The target was a proteinase inhibitor from Arecaceae, with this sequence: MGNYCSRSPDPHGDGCLGKKAWPELVGKKAEVAVMTIQSENSRIDNIAVVREKPPGLHEVQCCNRVFLVVDAENTVVETPSIG

The starting minibinder was: SLSPAEKKTQFWQYFFRFFREARAGKDTKRAERLLTRAKNFDSPKLRKIAKIGLKMLKYSKKKNRKKFDKQFKKLKKLGKSDESVKHLVKLMEQ

In silico complex, binder last:
Amino acid sequence: MGNYCSRSPDPHGDGCLGKKAWPELVGKKAEVAVMTIQSENSRIDNIAVVREKPPGLHEVQCCNRVFLVVDAENTVVETPSIG
Amino acid sequence: SLSPAEKKTQFWQYFFRFFREARAGKDTKRAERLLTRAKNFDSPKLRKIAKIGLKMLKYSKKKNRKKFDKQFKKLKKLGKSDESVKHLVKLMEQ
Repeated sequence: MGNYCSRSPDPHGDGCLGKKAWPELVGKKAEVAVMTIQSENSRIDNIAVVREKPPGLHEVQCCNRVFLVVDAENTVVETPSIG
Repeated sequence: SLSPAEKKTQFWQYFFRFFREARAGKDTKRAERLLTRAKNFDSPKLRKIAKIGLKMLKYSKKKNRKKFDKQFKKLKKLGKSDESVKHLVKLMEQ
């Protein structure tokens, strides 16, 4: 499967399909979150666990990617979303 | 380089994805490779989950429902004391 990334969020009217954000996962352990995200949107195949989102994140949007921001206890601290 | 917690989270992400591929009738080789590697993890819990998963894949291929269900029951018992396994079992029952 190739990388589904674009500089434009909707260059062909395609947009990212399915559920795009999981506010209910804030406070959950990362292990539970990665399974939940994939179960609710099967197009997600790149969940990147990070302590902080990279700078310039909104310049490239990937419909198959979620940045999962966690603390030192591996607990989700920001709403996971497609990007 | 991933921390041990990040490696564990990556295991669950790939295991769920590859298990879903196996249920859809797709190639099971990625699931088998992941679970075979997990048998060598430092975590006794992950090693046990990996052994159960490999048997479930084996019995699914052999169409042996009785032996498959026996292994799934073992996984359910582990889920009584482990939130990640509990969540996996819930998703597998959908």

All the structures and binding outcomes here were computed, and none was measured.

## Lysine at 13

The first variant put lysine in place of Gln13, in the binder's first helix. The glutamine touched target Val34 and Ile47 and hydrogen-bonded with Gln38 and the Ile47 backbone. Predicted target engagement was reduced relative to the parent sequence, the best design so far. Lysine kept the hydrogen bonds but stopped packing against Ile47, suggesting a poorer fit.

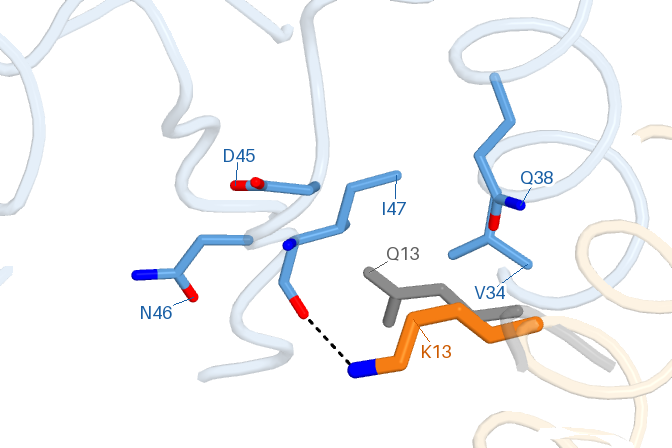
Lysine (orange) in place of Gln13 (gray), with target Val34, Gln38 and Ile47 (blue). Dashes in these pictures mark polar contacts in a single prediction; the text counts only contacts that most of the models share.

## Lysine at 13, leucine at 85

Next, the same lysine came with leucine in place of Val85, a fifth-helix residue with no lasting target contact. With both present, modelled binding fell sharply, and no reliable pose emerged. Lysine alone had cost less, which implicated the leucine.

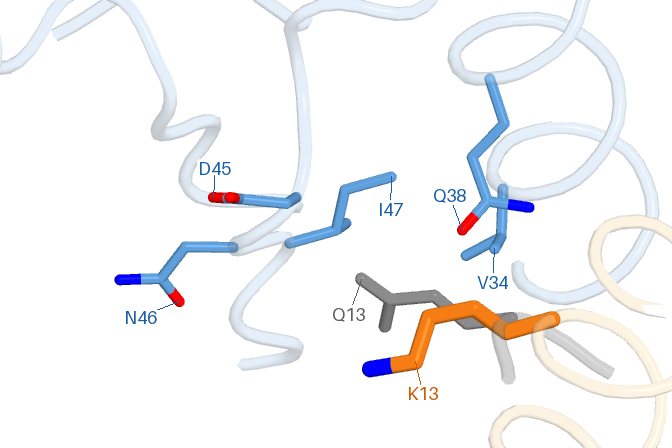
Lysine in place of Gln13, with target Val34, Gln38 and Ile47.

## Isoleucine at 8, leucine at 84

Isoleucine went in place of Lys8, which leaned on target Glu31, and leucine in place of Ser84, which hydrogen-bonded to it. Put simply, this binder was predicted to stick far less tightly. Its placement was uncertain, but greasy side chains probably made poor company for a charged glutamate.

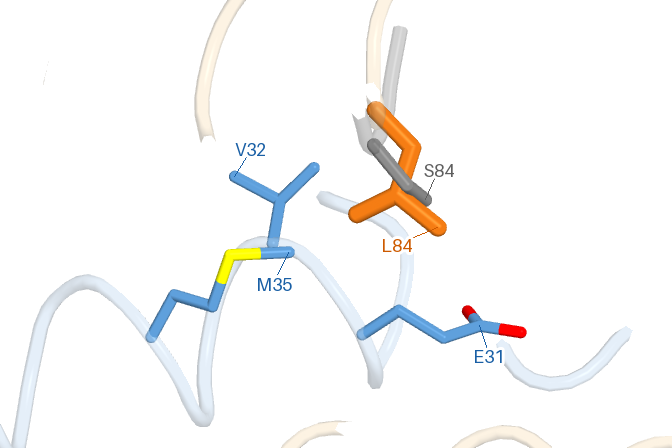
Leucine in place of Ser84, with target Glu31, Val32 and Met35.

## Glutamine at 8

What about glutamine in place of Lys8, beside target Glu31? This replacement was unfavorable for predicted binding. Glutamine only grazed the glutamate, so length or positive charge seemed useful here.

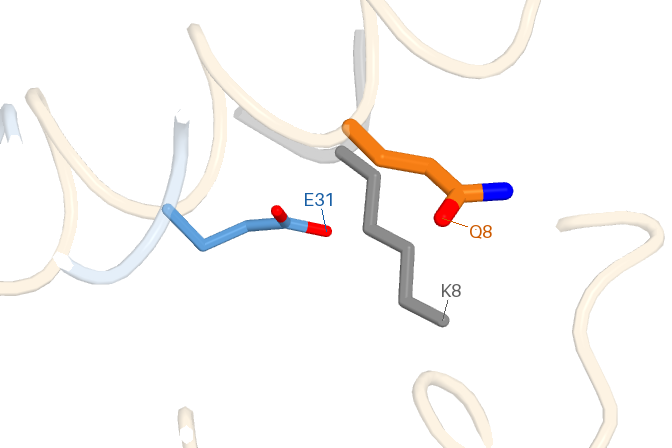
Glutamine in place of Lys8, with target Glu31.

## Methionine at 16, alanine at 91

This variant had methionine in place of Phe16 and alanine in place of Leu91. Both original residues touched target Met35 and Ser39, and the phenylalanine also reached Gln38. With this pair included, the binder was expected to underperform the parent sequence. Methionine retained only Gln38 and alanine just brushed Ser39, so uncovering the hydrophobic Met35 may have contributed.

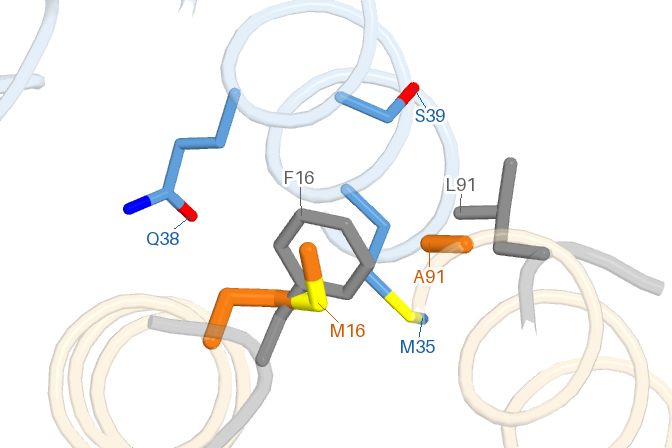
Methionine in place of Phe16 and alanine in place of Leu91, with target Met35, Gln38 and Ser39.

## Asparagine at 16

Then came asparagine in place of Phe16, whose ring lay along the target helix. The computed effect on engagement was a large reduction. No dependable pose was found; a small polar group presumably could not substitute for the broad ring.

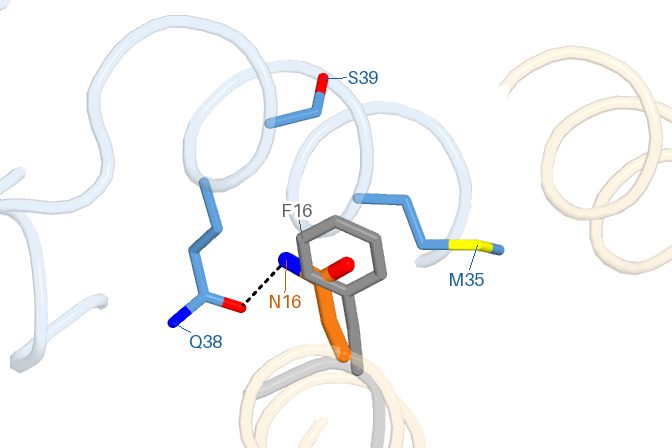
Asparagine in place of Phe16, with target Met35, Gln38 and Ser39.

## Isoleucine at 13, leucine at 16

Isoleucine in place of Gln13 and leucine in place of Phe16 changed neighbors of target Gln38. With these replacements, predicted binding dropped steeply. The complex was too uncertain to interpret, and neither replacement could be singled out.

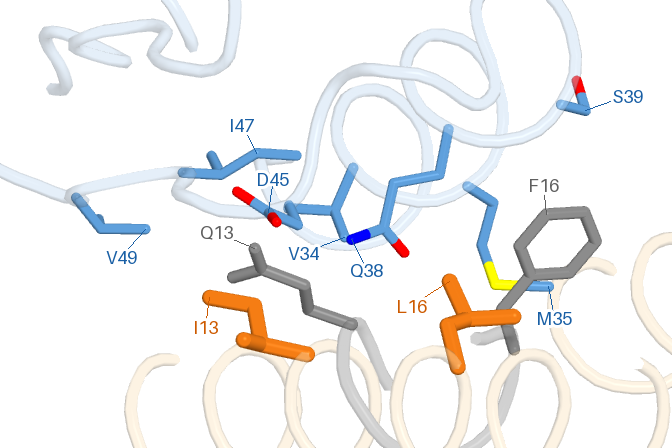
Isoleucine in place of Gln13 and leucine in place of Phe16, with target Val34, Met35, Gln38 and Ile47.

## Leucine at 13, phenylalanine at 87

Leucine in place of Gln13 was paired with phenylalanine in place of His87, which touched target Val32 and Met35 and hydrogen-bonded to Thr36. In short, the binder was expected to hold less tightly. Its pose was unresolved, though losing side chains able to hydrogen-bond was a plausible cause.

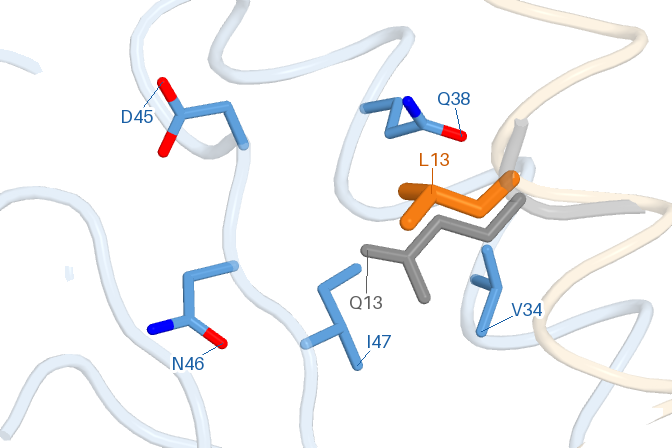
Leucine in place of Gln13, with target Val34, Gln38 and Ile47.

## Aspartate at 84

Still on the starting design, aspartate went in place of Ser84, the hydrogen-bond partner of target Glu31. This was favorable for modelled binding, and the variant became the parent sequence. Aspartate sat against Glu31 despite their like charges, so the local contacts did not explain the gain. Elsewhere, binder Arg20 gained a hydrogen bond to the target's Ile44 backbone, while binder Thr9 lost touch with target Val49.

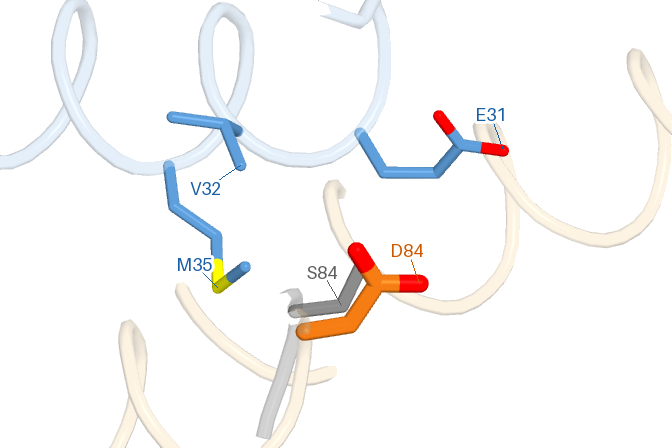
Aspartate in place of Ser84, with target Glu31, Val32 and Met35.

## Lysine at 13, with Asp84

Lysine in place of Gln13 returned, again replacing a residue nestled against target Val34 and Ile47. Carrying it, the binder was predicted to trail the new parent sequence. Both the packing and the hydrogen bond with Ile47 disappeared, again suggesting that glutamine suited this target strand better.

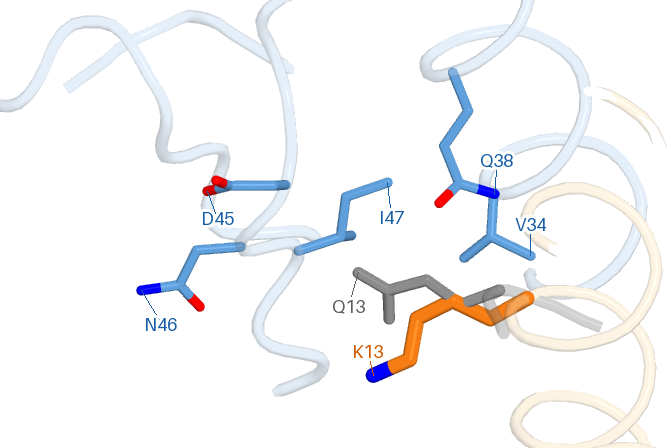
Lysine in place of Gln13, with target Val34, Gln38 and Ile47.

## Tyrosine at 13, valine at 16

Tyrosine went in place of Gln13, by the target strand, and valine in place of Phe16, on the target helix. Predicted engagement was greatly reduced. Tyrosine hydrogen-bonded to the backbone of target Ile44 instead of Ile47, valine missed Ser39, and binder Ala5 and Thr9 let go of target Asn74. The first helix may have shifted to accommodate the pair.

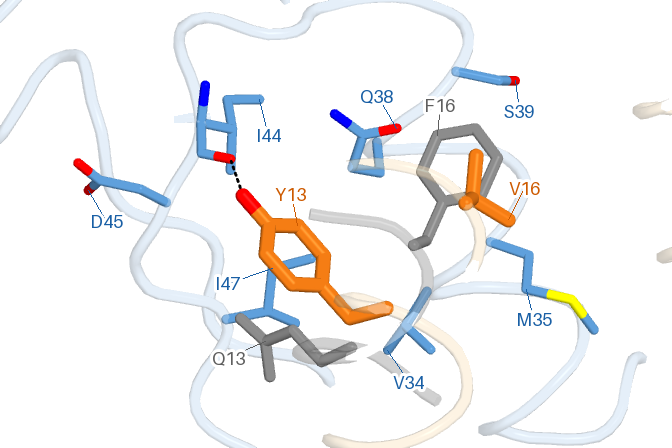
Tyrosine in place of Gln13 and valine in place of Phe16, with target Met35, Gln38, Ile44 and Ile47.

## Serine at 20, threonine at 91

Here serine stood in place of Arg20, which hydrogen-bonded to the target backbone at Gln38 and Ile44, and threonine in place of Leu91, which covered target Met35 and Ser39. With both present, computed binding fell a long way, leaving no trustworthy pose. The shorter side chains probably lacked the reach.

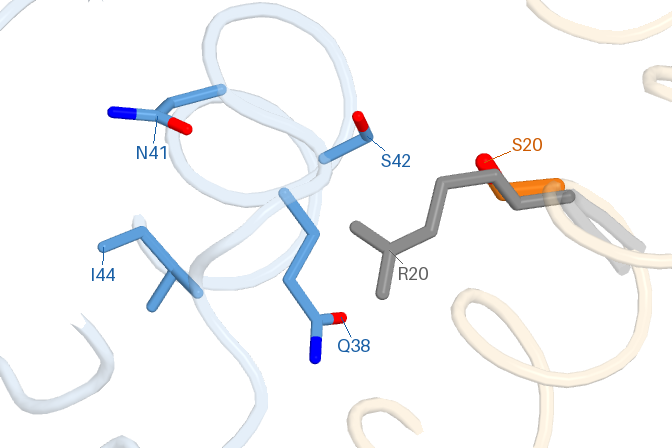
Serine in place of Arg20, with target Gln38, Ser42 and Ile44.

## Leucine at 85

Leucine in place of Val85 now came alone, at a position without steady target contact. Quite simply, the predicted grip was far weaker, and the binder could not be placed reliably. Interface contacts offered no explanation; perhaps the larger residue disturbed the binder's own packing.

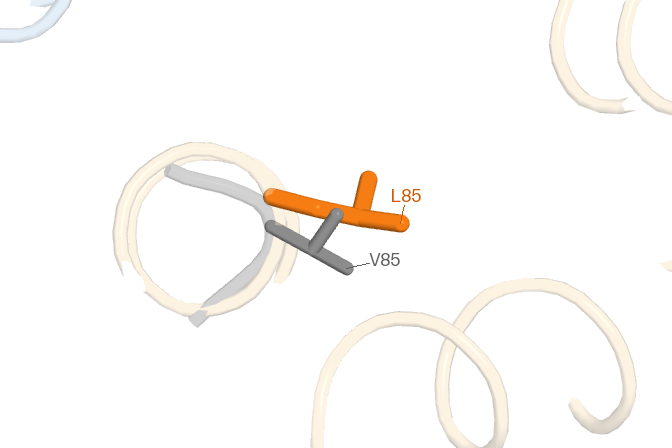
Leucine in place of Val85, with no target residue near enough to draw.

## Serine at 16

Next was serine in place of Phe16, the ring spanning target Met35, Gln38 and Ser39. It was strongly unfavorable for predicted binding. Serine scarcely reached Met35 and Gln38, consistent with a need for bulk here.

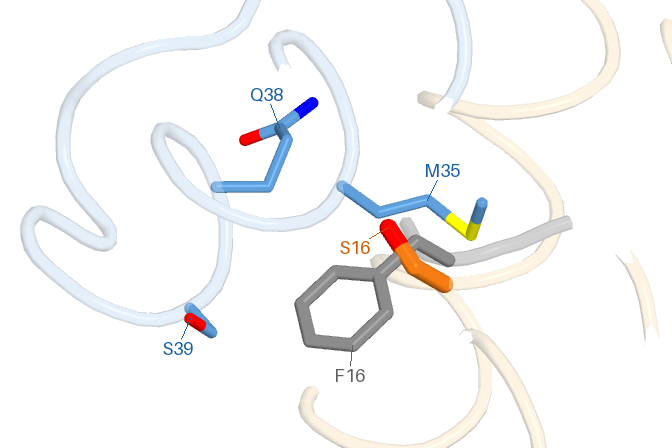
Serine in place of Phe16, with target Met35, Gln38 and Ser39.

## Arginine at 8, tyrosine at 12

Arginine in place of Lys8 came with tyrosine in place of Trp12. Both old residues touched target Glu31, and the tryptophan also met Met35. With this pair included, the binder was expected to outbind the parent sequence, and both replacements were carried forward.

Arginine formed a salt bridge with Glu31, and tyrosine kept the tryptophan's partners. Binder Asp84 gained a salt bridge with target Lys29, while binder Phe16 left target Met35. Better charge pairing was a likely reason, although neither replacement was tried alone.

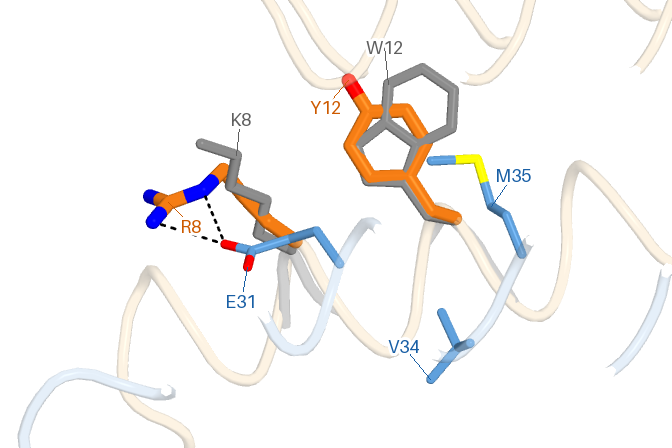
Arginine in place of Lys8 and tyrosine in place of Trp12, with target Glu31, Val34 and Met35.

## Phenylalanine at 21

Phenylalanine went in place of Glu21, a first-helix residue with no persistent target contact. Modelled engagement was comparable to that of the parent sequence, which was retained. The ring found no steady partner either, which probably explained the indifference.

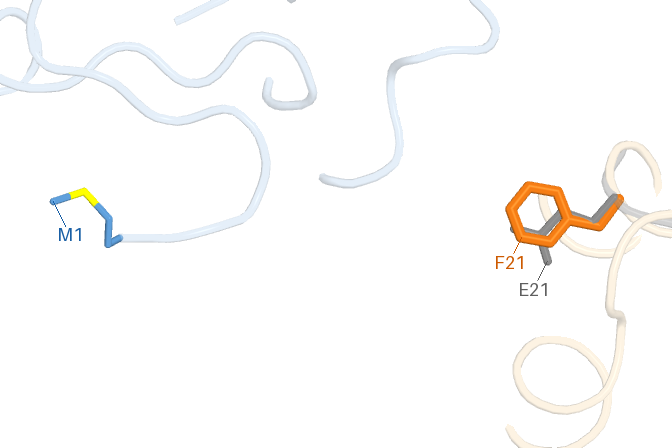
Phenylalanine in place of Glu21, with target Met1.

## Leucine at 16

Leucine went in place of Phe16, which now rested on target Gln38 and Ser39. With leucine there, predicted binding fell. It touched Met35 instead, and binder Gln13 and Arg20 lost their hydrogen bonds with target Gln38. The ring may have helped seat its neighbors.

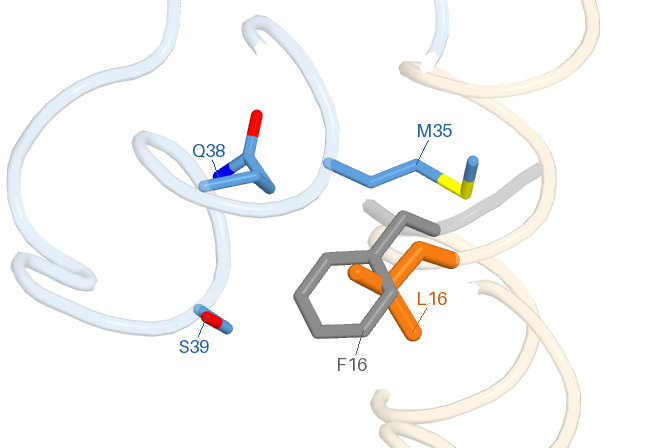
Leucine in place of Phe16, with target Met35, Gln38 and Ser39.

## What the predictions favored

The best design had arginine in place of Lys8, tyrosine in place of Trp12 and aspartate in place of Ser84. It was predicted to bind far better than the start, with a confidently modelled interface.

Its sequence was: SLSPAEKRTQFYQYFFRFFREARAGKDTKRAERLLTRAKNFDSPKLRKIAKIGLKMLKYSKKKNRKKFDKQFKKLKKLGKSDEDVKHLVKLMEQ

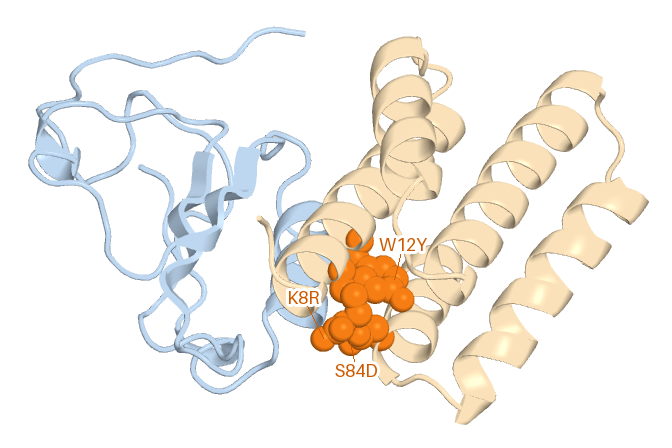
The final complex, with the target pale blue, the binder pale orange and side chains differing from the start as orange spheres.

So what did this target want? The binder's first and fifth helices carried the interface. Near target Glu31 and Lys29, the predictions favored arginine at 8, accompanied by tyrosine at 12, and aspartate at 84. Along the target helix they favored substantial side chains: binder Tyr12, His87, Leu88 and Leu91 around target Met35, and phenylalanine at 16 against target Gln38 and Ser39.

Polar binder residues held the rest. Thr9 hydrogen-bonded to target Asn74, Gln13 and Arg20 reached the target backbone, and Arg17 paired with target Asp45.

The predictions argued against giving up the ring at 16, and against lysine at 13, glutamine at 8 or leucine at 85. On the less direct evidence of paired replacements, they also discouraged greasy residues at 8, 13 and 84, phenylalanine at 87, and short side chains at 20 and 91.